The target was a DsrE family protein.

Target sequence: MAAYLILISSAPDTKNFNRVFYTAGSLREDKNDVSLFFIQDGVRAAIDSDWPTKRELDKLINSGVKCYALDEDLRLRGFEKSILLSEIIPAGYNELVELMAAEGVSTLGAF

Starting binder sequence: SRKRRIRALSRFVPLLFANVDDEDQAVDSFGTVVRLMESLGISNEYIDFLPNIFAKYRDSEDSEESKRRFLEDFQEFLELVEEDQKFIDL

Predicted complex (target, then binder):
Amino acid sequence: MAAYLILISSAPDTKNFNRVFYTAGSLREDKNDVSLFFIQDGVRAAIDSDWPTKRELDKLINSGVKCYALDEDLRLRGFEKSILLSEIIPAGYNELVELMAAEGVSTLGAF
Amino acid sequence: SRKRRIRALSRFVPLLFANVDDEDQAVDSFGTVVRLMESLGISNEYIDFLPNIFAKYRDSEDSEESKRRFLEDFQEFLELVEEDQKFIDL
């Protein structure tokens, strides 16, 4: 059992973004702790909008995957907190660094 | 600790640039690195040097080689920053 932080910088429903579901799903099937951290265009996954493969993200969250979105990238793109999905944890650069630096955490990406 | 944070930065930047394939993405990723370094308390003296490293490889015809060379220079730069007493661990 290990802990993984997966960085996601590409927008939802792109080829790279969709690769996340296989990688995170496999790690969760092996009982690893998995967190997703959305940055740059990836923060579009954190807002309340419908996109074709959102159901796959919901499956990961229901399996225990934690999801973060970089609050500065949300602000830079003009997204208000009111449209942020309740499952998504807004976090800053300091939180990102602490997650990456935590004991036993492997960081993967960016997708 | 500061050493752990610098190590996190050295791992983060290669990951951030792994899928960059156009200039707009590269500029966005460069901005992310600058903001992260500011958040870590790295002095502006070092941060102001980054555009020179980035610009050196931005105009290359071979974008994959350009990324690799940039990442090598960035890693070397972080080693100098870590050795400089201006980033004294607390």

All structures and binding effects described here come from computation rather than measurement.

The first variant was A8N/R35L. Binder A8 grazed target V97 and M100, while binder R35 formed salt bridges with target E72 and D73 and both hydrogen-bonded to and lay against Y93. The pair was expected to hurt binding badly, so the starting binder remained the working design. No reliable bound structure emerged to show which change was responsible.

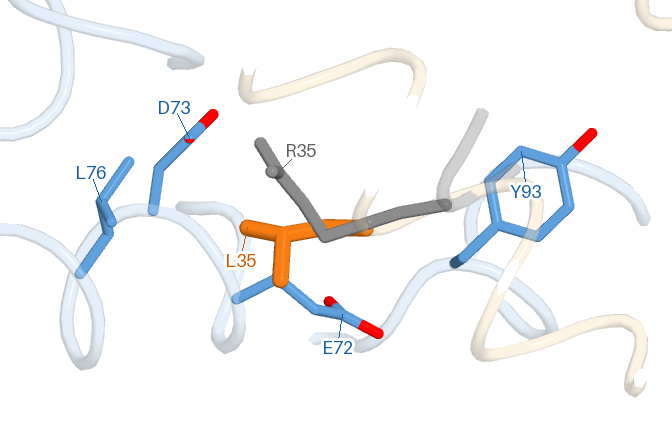
R35L is shown near target E72, D73 and Y93, with the old side chain gray, the new one orange and target residues blue. In every panel, a dashed line is a polar contact in that particular model; the description keeps to bonds found in a majority of the models.

D28T/S29A altered neighbors on the binder's second helix. D28 rested against target Q40 and paired with R77, and binder S29 hydrogen-bonded to the same Q40. These changes were expected to hurt. The variant's placement was uncertain, though alanine cannot make serine's side-chain hydrogen bond, which may have contributed.

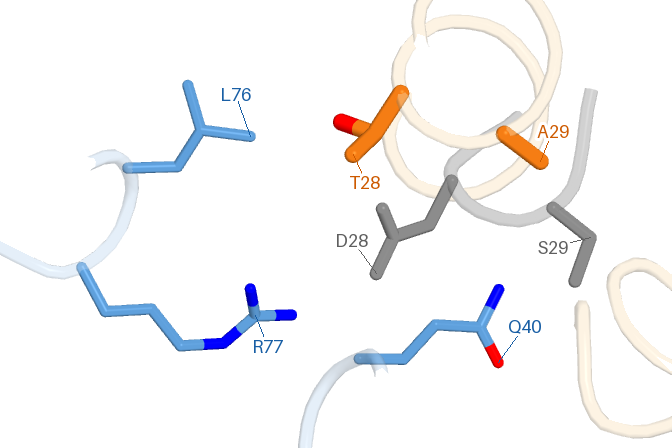
D28T/S29A is shown beside target Q40, L76 and R77.

D28H/R35K replaced the binder's salt-bridge partners for target R77 and for E72 and D73, respectively. Binding was expected to suffer, and no dependable complex was obtained. Keeping a positive charge at position 35 was apparently not enough in this combination.

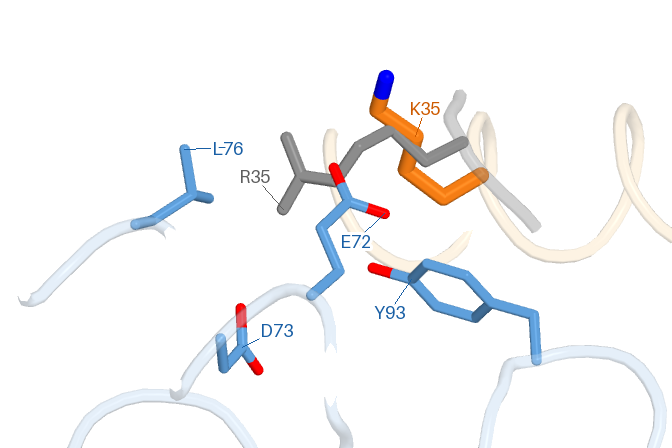
R35K is shown with target E72, D73 and Y93.

In N19W/T32N, the old loop residue N19 had hydrogen-bonded to the backbone of target A110, and binder T32 to target Q40. The variant was expected to make little difference and was not kept. Binder N32 hydrogen-bonded to target Q40, D73 and Y93, but binder W19 only brushed target G109 and A110, and the first helix lost some packing. Gains and losses may have canceled.

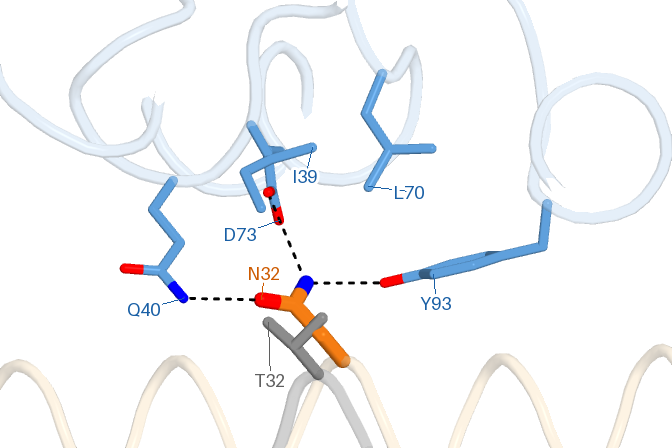
T32N is shown among target Q40, D73 and Y93.

F12W/S29A changed a first-helix phenylalanine nestled among target L7, I39, L96 and M100, along with the serine bonded to target Q40. This combination was expected to hurt. Binder W12 traded target I39 for T107, binder A29 scarcely reached Q40, and binder L15 lost its backbone hydrogen bond to target A110. The larger ring may have displaced the helix, although the missing serine bond could also explain the result.

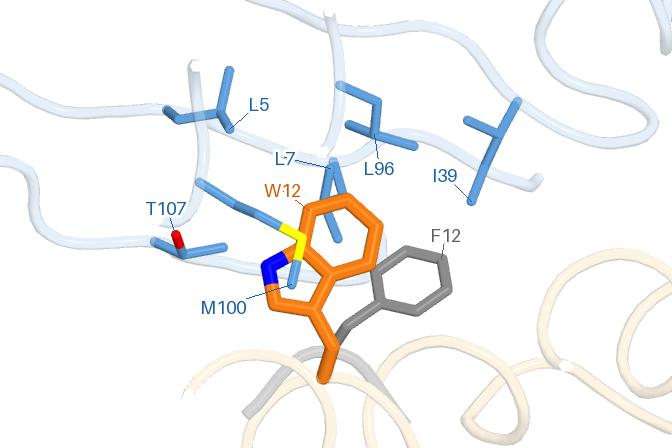
F12W is shown among target L7, I39, L96, M100 and T107.

F12R/N19P replaced the same phenylalanine and the binder asparagine bonded to target A110. It was expected to hurt, and the binder could not be placed with confidence. A charge among hydrophobic side chains is usually costly, and proline restricts the backbone, so either change could have been responsible.

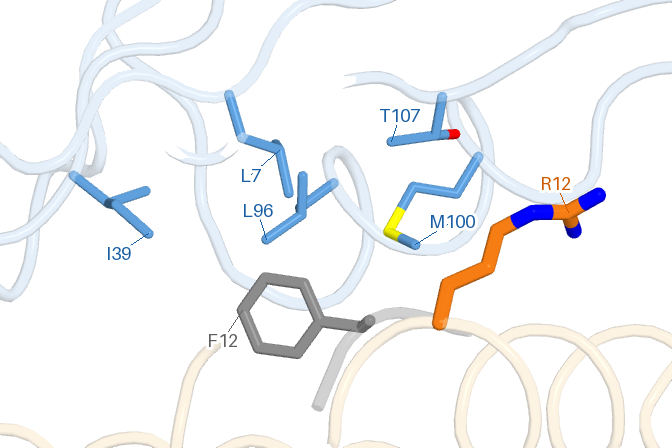
F12R, overlaid on the earlier design's pose, is shown near target L7, I39, L96 and M100.

T32I/S39F made two second-helix positions hydrophobic. T32 had hydrogen-bonded to target Q40, and S39 had sat against target Y93. The changes were expected to hurt binding. Without a trustworthy structure, a lost hydrogen bond and crowding at Y93 remained only possible causes.

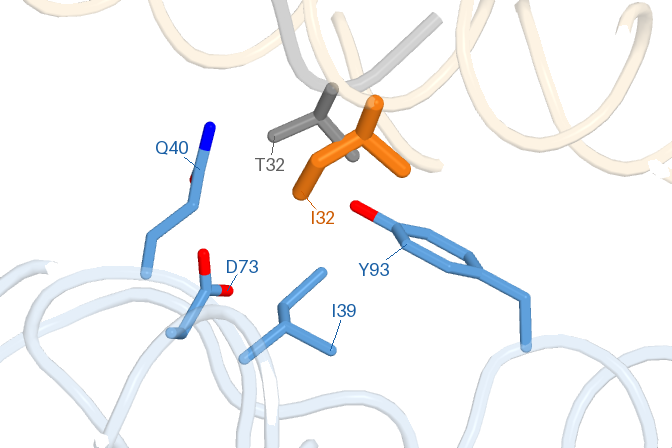
T32I is shown with target I39, Q40, D73 and Y93.

Next came R11F/L36A. Binder R11 hydrogen-bonded to the backbone of target M100, and binder L36 leaned on target Y93. This variant was expected to help and became the working design. Binder F11 lay against target M100 and T107, while A36 made little contact. The binder shifted, bringing its R5 and A8 onto target A101 and its P14 onto target F111, at the cost of some packing by its F12 and L15. The new ring, the smaller residue at 36, or both may have allowed a better fit.

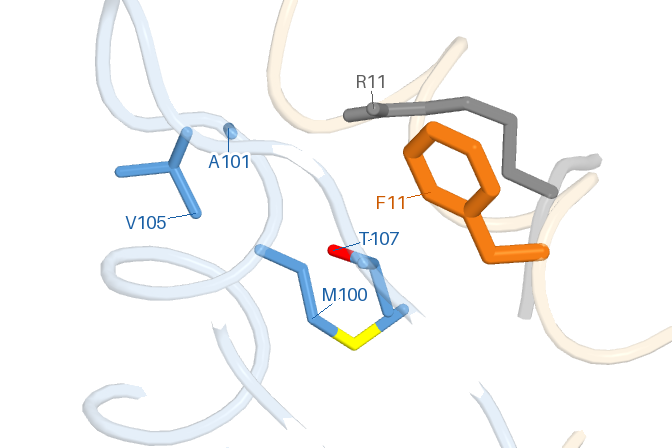
R11F is shown beside target M100, A101 and T107.

A18G/R35E changed a loop alanine that skimmed target F111 and the arginine that now engaged target E72 and Y93. It was expected to hurt severely and gave no reliable complex. Glutamate near the target's acidic E72 and D73 would plausibly be repelled, and glycine may have loosened the loop.

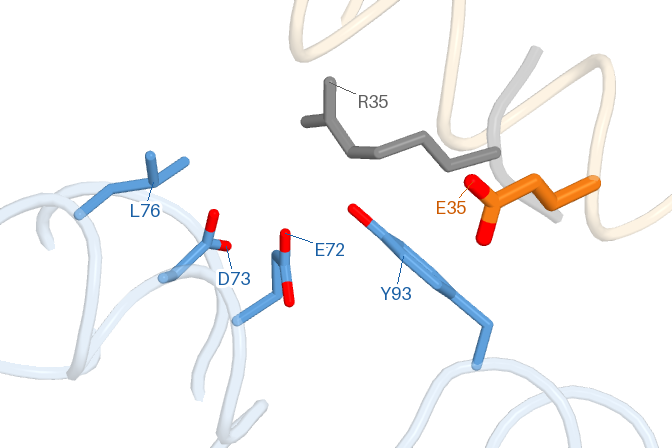
R35E is shown near target E72, D73 and Y93.

L15K/R35Q replaced that arginine together with binder L15, which rested on target F111. Binding was expected to suffer greatly. The bound arrangement was unresolved, but lysine may have been poorly suited to the leucine's largely nonpolar surroundings.

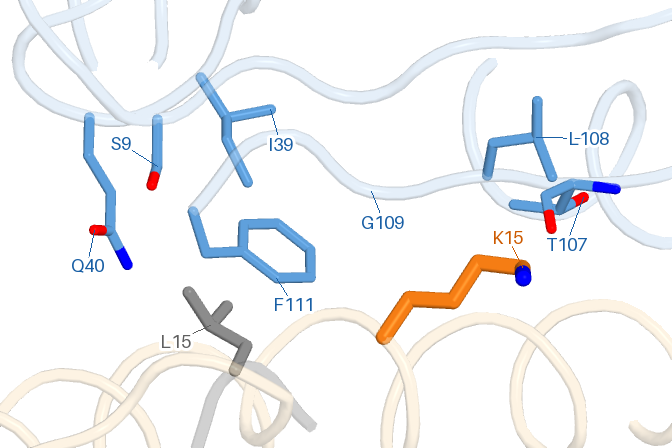
L15K, overlaid on the earlier design's pose, is shown near target T107, G109 and F111.

A8K/S39N enlarged two small binder residues, A8 against target M100 and A101, and S39 against target Y93. The pair was expected to hurt badly. No convincing complex emerged, though these close-fitting sites may have lacked room for longer side chains.

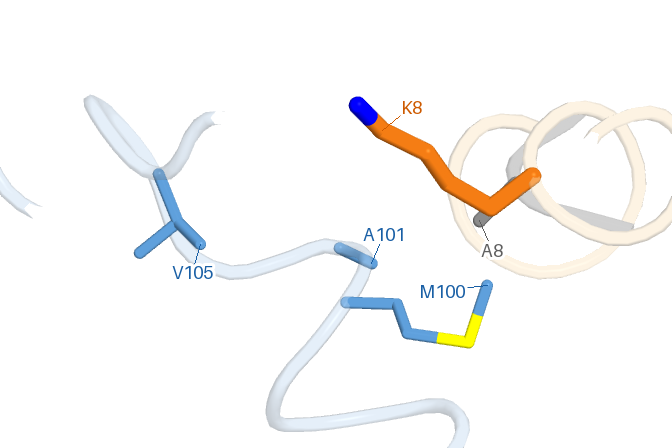
A8K is shown with target M100, A101 and V105.

D28A/S29N returned to two binder residues touching target Q40. D28 paired with target R77 but also lay near the like-charged D73, while S29 supplied a hydrogen bond to Q40. The changes were expected to help, and both entered the working design. Binder N29 kept the bond to Q40, and A28 hardly touched it. Relief of repulsion may have outweighed the lost salt bridge. Earlier variants had also removed the aspartate, however, so the replacement or its companion change probably mattered.

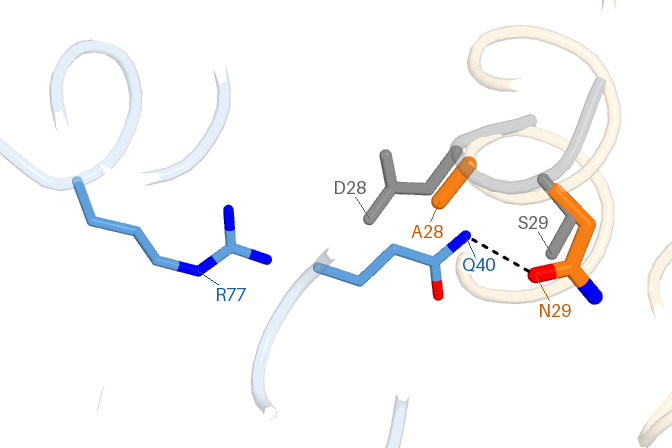
D28A/S29N is shown beside target Q40 and R77.

F12Y/A36L added a hydroxyl to the binder ring lying against target L96 and M100, and restored leucine where alanine grazed target Y93 and V97. This was expected to hurt greatly, and the binder's position was uncertain. Burying a hydroxyl could have been costly, or leucine may no longer have fitted the shifted interface.

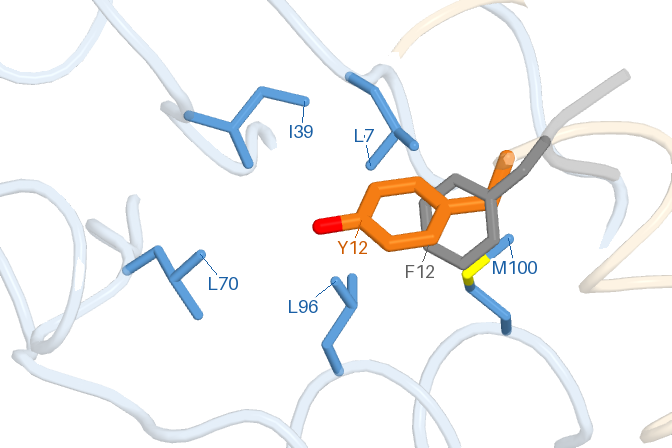
F12Y is shown among target L7, I39, L96 and M100.

In R35N/A36I, the old arginine had paired with target E72 and rested on Y93, which the alanine only brushed. The variant was expected to hurt severely. Both new residues touched Y93, but the salt bridge disappeared, as did packing of binder A8, P14 and S39 against target A101, F111 and Y93, respectively. The branched isoleucine may have nudged the binder out of place.

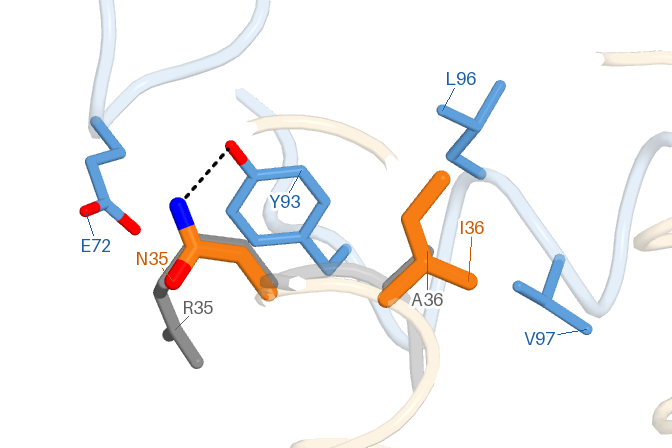
R35N/A36I is shown with target E72, Y93 and V97.

F11N/L40I changed binder residues lying against target M100 and T107, and against V97, respectively. It was expected to help and became the working design. Both replacements kept those partners. Binder A18 settled onto target F111 and binder S39 gained a hydrogen bond to the backbone of target N94, while binder R5 left target A101. Small packing adjustments may explain the gain, and position 11 evidently did not require a ring.

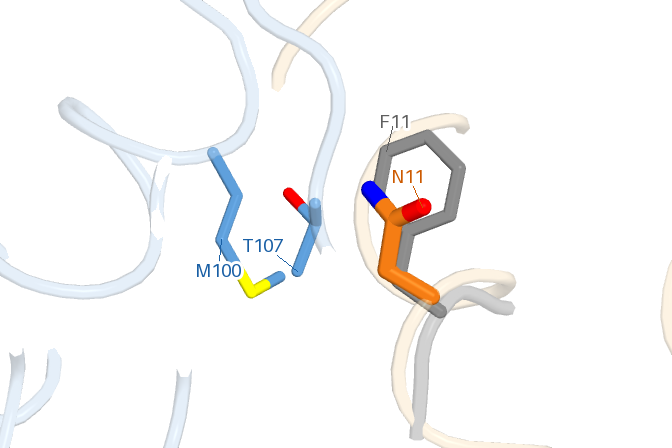
F11N is shown beside target M100 and T107.

R35G/N44K removed the arginine contacting target E72 and Y93 and changed a third-helix residue with no consistent target contact. It was expected to neither help nor hurt appreciably, and was not kept. Binder G35 scarcely reached Y93, and K44 found no steady partner. Binder F12 gained packing with target L7 and the backbone of binder A28 bonded to target Q40, while the bond to target N94 was lost. The salt bridge thus seemed dispensable here, suggesting that earlier setbacks involving position 35 depended on the particular replacements, their companion changes or the surrounding design.

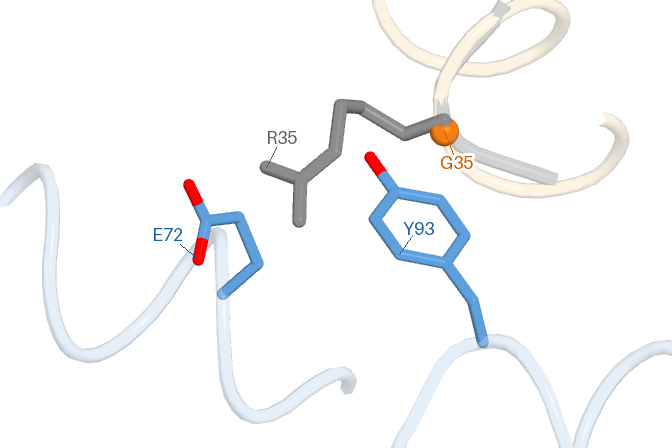
R35G is shown near target E72 and Y93.

The best design carried R11N/D28A/S29N/L36A/L40I relative to the start. Together these changes were expected to help binding greatly, and the interface was predicted with confidence.

Final binder sequence: SRKRRIRALSNFVPLLFANVDDEDQAVANFGTVVRAMESIGISNEYIDFLPNIFAKYRDSEDSEESKRRFLEDFQEFLELVEEDQKFIDL

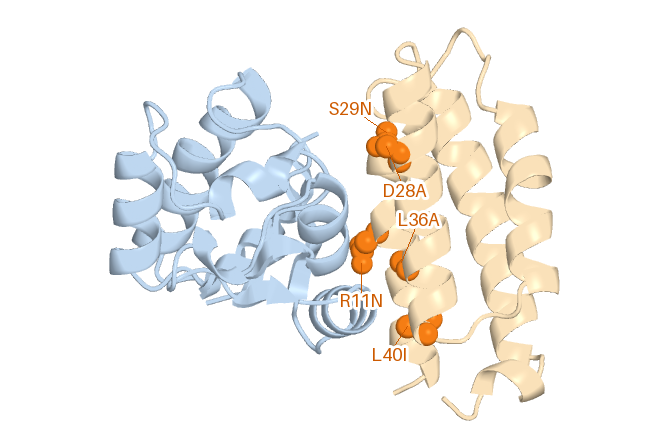
The final complex is shown with the target pale blue, the binder pale orange and side chains that differ from the start as orange spheres.

The predictions favored a binder that covered the target's hydrophobic surface with two helices. On the first, this meant a small A8 against target M100 and A101, phenylalanine at 12 against target L96 and M100, and a nonpolar L15 against target F111. Position 11 could meet target M100 and T107 with either phenylalanine or asparagine. On the second, the favored pattern was alanine at 28, hydrogen-bonding side chains at 29 and 32 for target Q40, small residues at 36 and 39 near target Y93, and isoleucine at 40 against target V97. Arginine at 35 suited target E72 and Y93, although glycine was tolerated in one pairing.

The predictions disfavored variants with larger or more polar residues at binder positions 8 and 12, lysine at 15, alanine at 29, an acid at 35, or added bulk at 36 and 39. Because every variant carried two changes, each of these single-position preferences remained an inference.